# Side chains at the interface of a minibinder and a methyltransferase domain

The target was a methyltransferase domain-containing protein from Bacteroidota: MKRLDFLVEGLKDLKTVGTVTRSSRSLCRNMIKHVNFKEADLIVELGAGDGVITRFILEKMKPDAKLLVFEVNSKFCDILRSIGDERLIVAEDSAEELDHYLQQLNATKVDYVISALPFVALPKELGLDIVGKCYRFMKQGGRYVQVHYSLLSKKLYQSIFGNVDINFVPFNVPPAFVLVCEKK

The starting design was a 66-residue helical minibinder: MLTKEEKFQKRLLKKAYEKQKTKSDKKKKKIFKEALKLLKEVLDEVDDPLYLIGIFFDAFNEFFIQ

The two are predicted to dock like this:
Amino acid sequence: MKRLDFLVEGLKDLKTVGTVTRSSRSLCRNMIKHVNFKEADLIVELGAGDGVITRFILEKMKPDAKLLVFEVNSKFCDILRSIGDERLIVAEDSAEELDHYLQQLNATKVDYVISALPFVALPKELGLDIVGKCYRFMKQGGRYVQVHYSLLSKKLYQSIFGNVDINFVPFNVPPAFVLVCEKK
Amino acid sequence: MLTKEEKFQKRLLKKAYEKQKTKSDKKKKKIFKEALKLLKEVLDEVDDPLYLIGIFFDAFNEFFIQ
Repeated sequence: MKRLDFLVEGLKDLKTVGTVTRSSRSLCRNMIKHVNFKEADLIVELGAGDGVITRFILEKMKPDAKLLVFEVNSKFCDILRSIGDERLIVAEDSAEELDHYLQQLNATKVDYVISALPFVALPKELGLDIVGKCYRFMKQGGRYVQVHYSLLSKKLYQSIFGNVDINFVPFNVPPAFVLVCEKK
Repeated sequence: MLTKEEKFQKRLLKKAYEKQKTKSDKKKKKIFKEALKLLKEVLDEVDDPLYLIGIFFDAFNEFFIQ
């Protein structure tokens, strides 16, 4: 509660918003703990931003695995490319184009998906399209892992996967929900 | 009939939708600041301010997880 009280007071003052805006190690660890990296050959990240979660994924990935990230912001894509990891493939494009990029990689299956896309702020049809494509290309037993700060979008994942496991991450500013879906 | 929380939720999400439609980082920051001012105006008026804070962060997550 003290962390939340600080957040509320910081929001009222505007000057502390920048100091509470980065993903914590706790959130990043909670996102990636659902991936079996020993068996992951292809991981997809949606909404990679400047690569905070991306770097955690790369640190755990096998040397011969690939990480395909989708990010539409050109400045963030420049940052992502500067990471300099040959396993990282940056798609400066909407995640709607997942099928195109998988074709270029000659990939028929995605083992895991990690997403920070703000589906609550996107048209419903776009969310259904993106998450539906992820589901269709995912391997059986693969997991889709989504960060949210509310549960307003839970039905999106439930409707496609038929399951949603909600994990609360209290040691993050703000506290987060990590939604985990399995393709069964 | 919408509650105060539901009315503010609708206004916040409308601004988030506007933000997603623009490619300009400058315009995105302006919309974010407008949404933050809206949130601050309502925090003392609602019964569950943490609910609205969560929705705000969810809708504007590129400013918080990046």

The site took in the target's loop residues A116 to P118, the nearby V120 to P123, the stretch from V147 to L152, and P174. The binder's helix 1 lay along the target's V120 to P123, helix 2 touched its N-terminal region, and helix 3 ran past its H148, Y149 and S150. All structures and binding outcomes here come from computation, and none was measured. Each variant was compared with the template, meaning the best design up to that point.

## Helix 1 beside the target's A121 and L122

Q20F made a far poorer predicted binder, and the starting design remained the template. The binder's Q20 had rested against the target's A121 and L122. An aromatic ring might seem suited to such nonpolar neighbours, but the model could not place this variant reliably. The stiffer, bulkier side chain may have been hard to accommodate in this version of the interface.

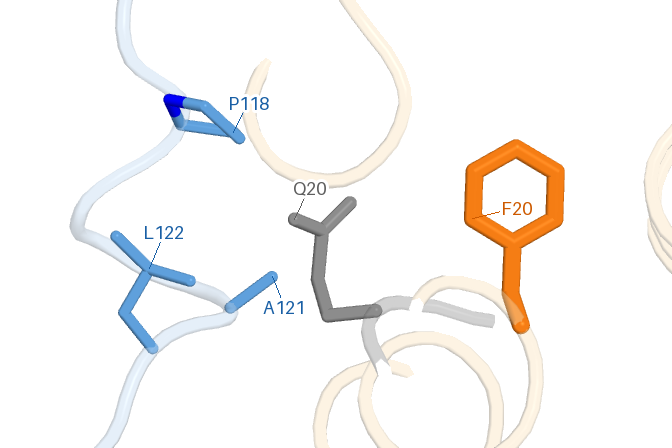
Q20F overlaid on the template's pose near the target's P118, A121 and L122, with the old side chain gray, the new one orange and target residues blue. In every panel, a dashed line is a polar contact in that particular model; the text follows the consensus of the predictions, so the two can differ.

## Helix 3 and its neighbours along the target's Y149 to L152

With G54P, the design was more likely to bind, by the model, and it became the template. The binder's G54, in helix 3, had only grazed the target's Y149 and S150, whereas proline sat against S150. Proline often disrupts helices, but here its ring may have filled a small gap while restraining a flexible backbone. Elsewhere, the binder's I53 reached the target's L4, and the binder's K40 formed a salt bridge with the target's E9 while losing its packing against K12.

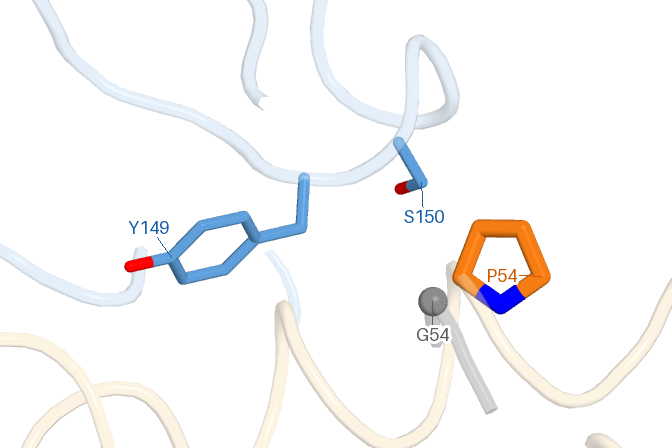
G54P beside the target's Y149 and S150.

K19H+I55V gave a better predicted binder, and both changes were carried forward. Neither lysine nor histidine at binder position 19, in helix 1, kept a lasting contact with the target. At position 55, the shorter valine still touched the target's L152. Among other small shifts, the binder's Q20 gained the target's P118, and the binder's E62 replaced Q66 against the target's F76. These contacts did not clearly explain the gain, and neither change could be credited alone.

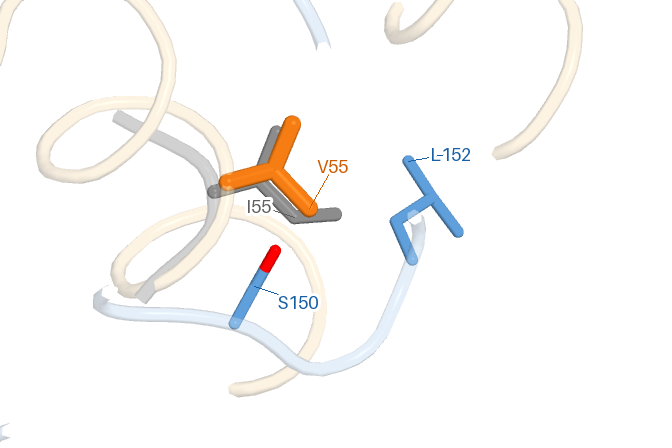
I55V with the target's S150 and L152.

The K33R+F57L variant was less likely to bind, by the model, and was set aside. Binder position 33, in helix 2, stayed clear of the target with either residue. The binder's F57 had lain against the target's L11, Y149 and P174, and leucine kept Y149 and P174 but lost L11. A flat aromatic ring probably covers this patch better than a smaller, branched side chain, although an effect of K33R could not be excluded.

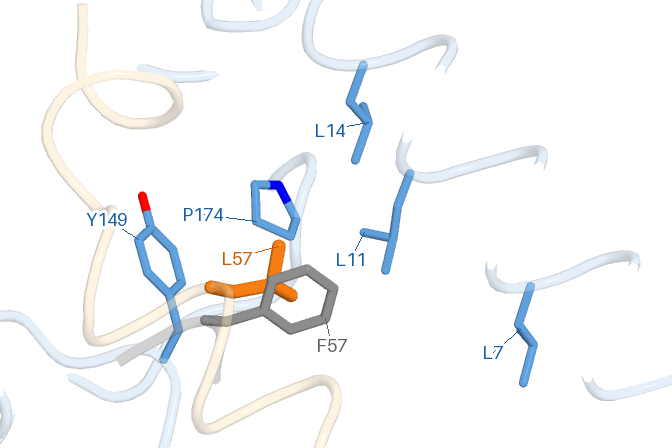
F57L among the target's L7, L11, L14, Y149 and P174.

Y17F+A59R was a much poorer predicted binder and was dropped. In the template, the binder's Y17 met the target's P123, while A59 in helix 3 just brushed the target's P118, V120 and A121. No dependable arrangement emerged for the variant. A long, charged arginine could plausibly crowd that nonpolar spot, but the tyrosine's hydroxyl was removed at the same time, so the cause stayed open.

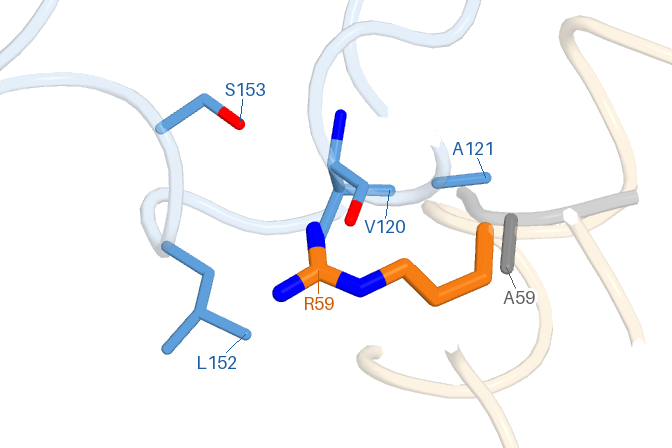
A59R superimposed on the template's pose, with the target's V120, A121, L152 and S153.

P49D+F57W likewise left the design far less likely to bind, by the model, and the template stood. The binder's P49 had made no persistent contact, and F57 had occupied the patch formed by the target's L11, Y149 and P174. The variant's position on the target was too uncertain for contacts to be read. Tryptophan may have been too large for the patch, or replacing the proline may have altered the start of helix 3.

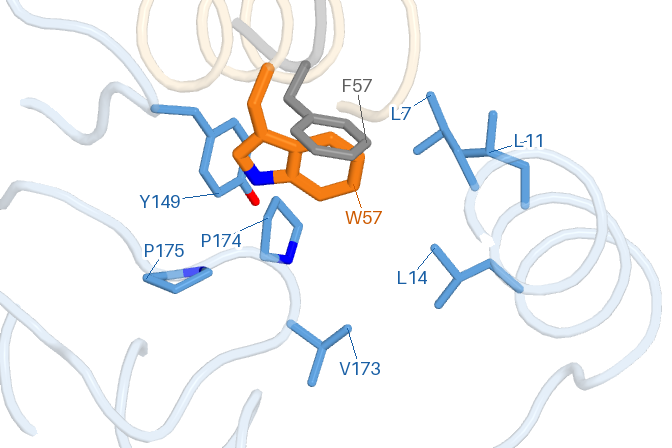
F57W laid onto the template's pose, amid the target's L7, L11, L14, Y149, V173, P174 and P175.

## Helix 1 and the target's L117 to L122

A16G+Q20F produced a better predicted binder and became the new template. Glycine at binder position 16, like alanine before it, only skimmed the target's A121. The binder's F20 kept the glutamine's contacts with the target's P118 and L122 and added L117, giving the ring a nonpolar bed. The binder's Y17 also reached the target's L122, and D58 gained a hydrogen bond to the backbone of the target's S150.

Q20F alone had fared very badly in the starting design, so its effect evidently depended on context. Glycine, one helical turn away, may have given the ring room or flexibility. However, the template had also acquired G54P, K19H and I55V in the meantime, and any of these could have mattered.

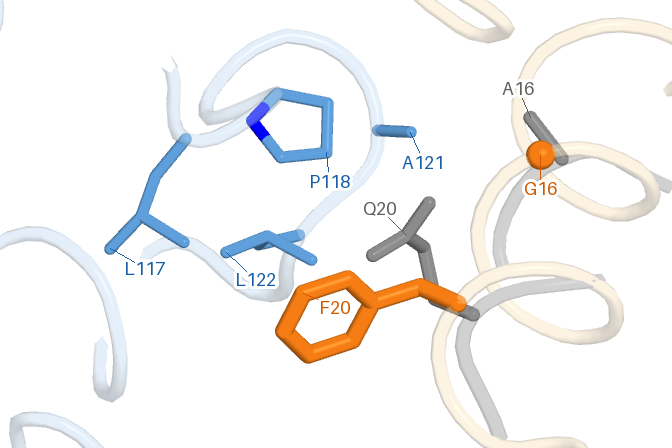
A16G+Q20F with the target's L117, P118, A121 and L122.

## Helix 2, the preceding loop and the binder's C-terminal end

K40L+N61A was about as likely to bind as the template, by the model, and was not kept. The binder's K40 no longer had a stable partner by this stage, and leucine there met the target's R3, L4 and L7. Alanine at binder position 61 still touched the target's Y149 but gave up the asparagine's hydrogen bond to the backbone of A116. The binder's P54 also lost the target's S150, and the binder's E62 came near the like-charged E71 of the target. Gains and losses may have cancelled, or each may have mattered little.

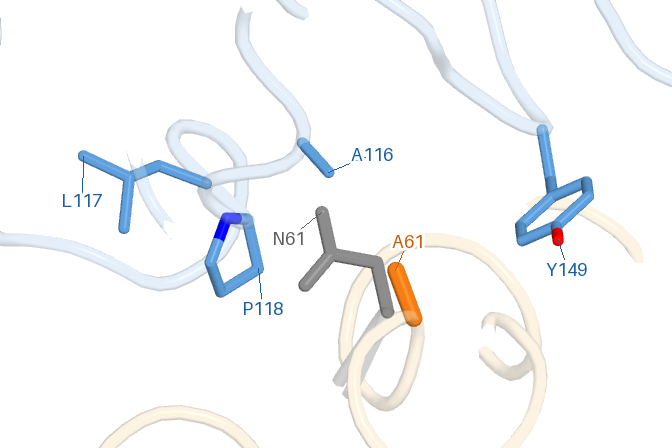
N61A next to the target's A116, L117, P118 and Y149.

After K37D+F63E, the design was neither a better nor a poorer predicted binder, so the template stayed. Binder position 37 remained out of contact despite its reversed charge. The binder's F63 had no regular partner, while glutamate there formed a salt bridge with the target's K15. Exposed ion pairs often contribute little because water competes for both charges, which may have been the case here.

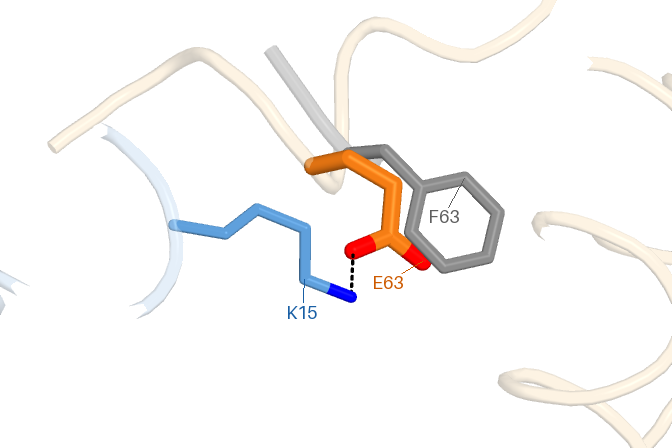
F63E and the target's K15.

S24D left the predicted chance of binding essentially unchanged and was not adopted. The binder's S24 lay in the loop after helix 1, and neither it nor the aspartate engaged the target. The added charge presumably faced solvent.

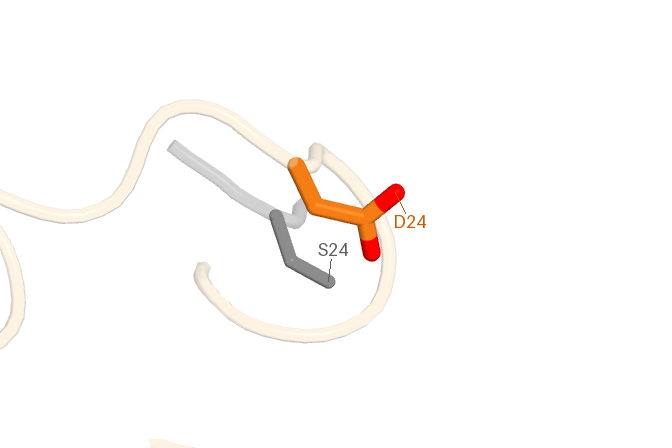
S24D in the binder, with no target residue near enough to be drawn.

F57V+Q66L yielded a poorer predicted binder and was discarded. Valine at binder position 57 still touched the target's Y149 and P174, as phenylalanine did in this template, but the binder's P54 lost the target's S150. At the binder's C-terminus, Q66 had hydrogen-bonded through its backbone to the target's S24. Leucine shifted that bond to the target's S23 and leaned on R22. As with F57L, a smaller side chain at 57 may have covered the patch less fully, though the terminal change could have contributed.

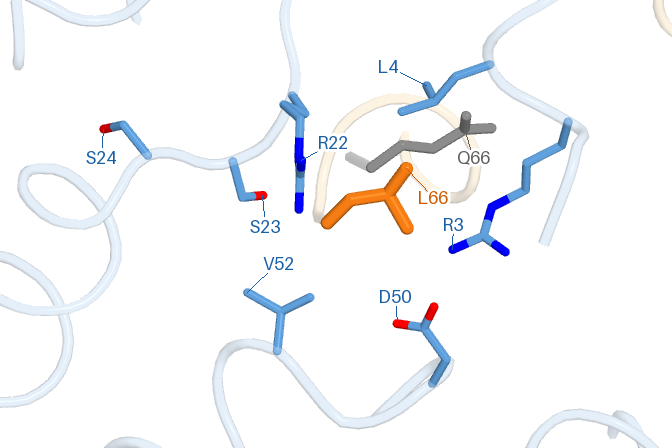
Q66L with the target's R3, L4, R22, S23, S24, D50 and V52.

For S24D+N61A, the model rated binding about as likely as before, and the template was retained. The binder's D24 again made no lasting contact. Its A61 again kept the target's Y149 and lost the hydrogen bond to the A116 backbone, while the binder's I65 moved against A116 and its E62 approached the target's E71. Since S24D alone had been neutral, this suggested that the asparagine's hydrogen bond was dispensable.

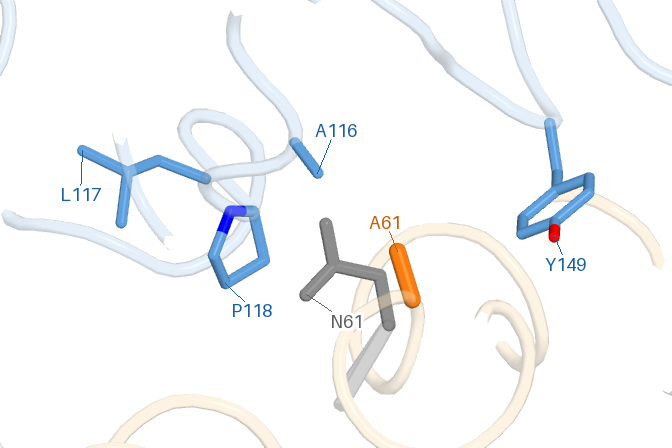
N61A alongside the target's A116, L117, P118 and Y149.

## Helix 3 at the target's H148 to S150 and P174

D58L made the design far less likely to bind, by the model, and was rejected. The binder's D58 had nestled against the target's V120, H148, Y149 and S150, hydrogen-bonding to the side chains of H148 and S150 and to the backbone of Y149 and S150. With leucine, the model found no trustworthy placement. Leucine is similar in size but cannot accept hydrogen bonds, so it would probably leave those polar groups unpaired.

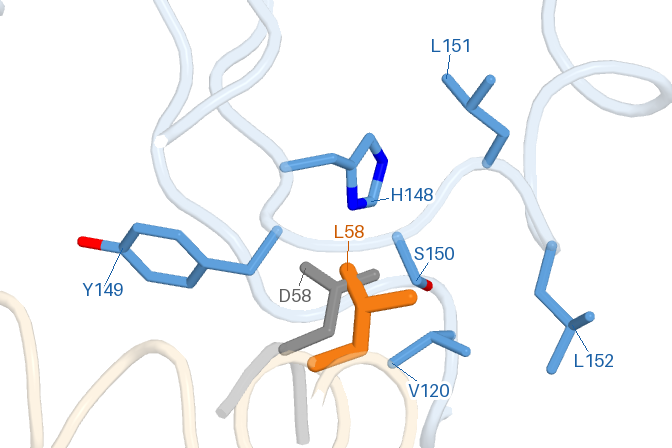
D58L overlaid on the template's pose, with the target's V120, H148, Y149, S150, L151 and L152.

K27E+F63E was a comparable predicted binder and did not displace the template. Neither binder position held a contact before or after, and the binder's F64 lost its touch on the target's P174. The earlier salt bridge between the binder's E63 and the target's K15 did not recur, a further sign that it was incidental.

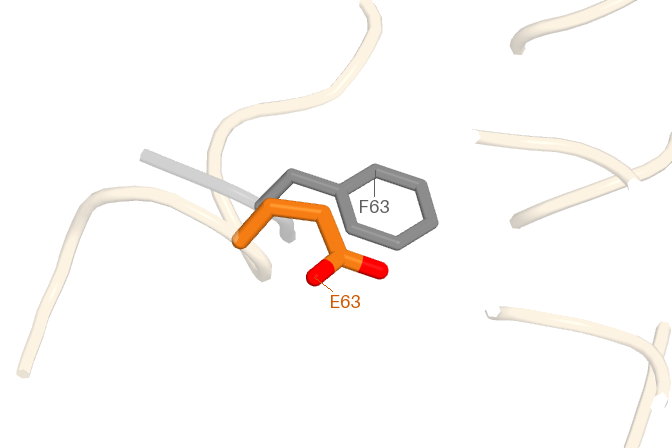
F63E, with no target residue close enough to appear.

F57A+D58E proved a far poorer predicted binder, leaving the template in place. The variant could not be positioned with confidence. Alanine removed the binder's ring from the target's Y149 and P174, while glutamate kept the charge at 58 but lengthened the side chain, possibly overshooting the target's H148 and S150. Either change could have been responsible.

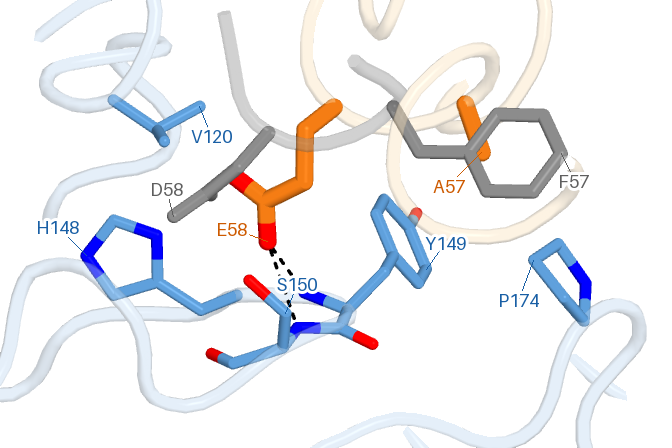
F57A+D58E with the target's V120, H148, Y149, S150 and P174.

## The whole interface

The best design carried A16G+K19H+Q20F+G54P+I55V. It was a far better predicted binder than the starting design, and its interface was modelled with confidence.

Its sequence was: MLTKEEKFQKRLLKKGYEHFKTKSDKKKKKIFKEALKLLKEVLDEVDDPLYLIPVFFDAFNEFFIQ

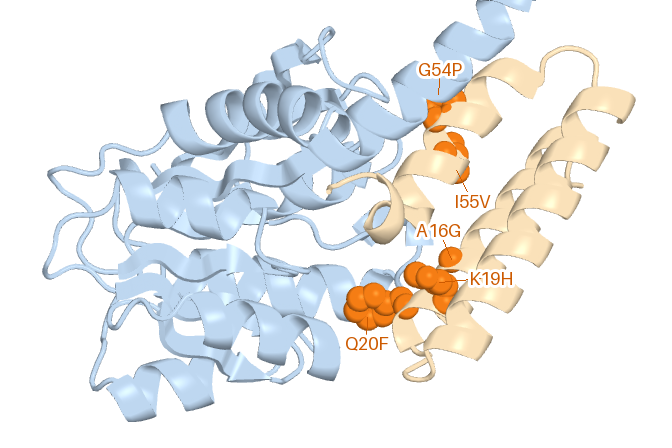
The final complex, with the target pale blue, the binder pale orange and side chains that differ from the start shown as orange spheres.

## What this target wants from a binder

The predictions favored aspartate at binder position 58, hydrogen-bonded to the target's H148 to S150, with phenylalanine at 57 against the target's Y149 and P174. Leucine at 58 was very costly. Every variant with a smaller or larger residue at 57, or glutamate at 58, also fared worse, although each carried a second change.

Around that pair, the model favored proline at binder position 54 against the target's S150, and accepted valine at 55 against L152. On helix 1, the binder's L13, Y17 and F20 covered the target's largely nonpolar surface from L117 to P123, though F20 helped only in the later design that included G16. The binder's F64 and I65 added cover over the target's Y149 but were never varied.

The predictions argued for avoiding changes at 57 and 58, and more tentatively for avoiding a long, charged residue at 59. The hydrogen bond from the binder's N61 appeared optional, and new negative charges at binder positions 24, 27, 37 and 63 brought no predicted benefit.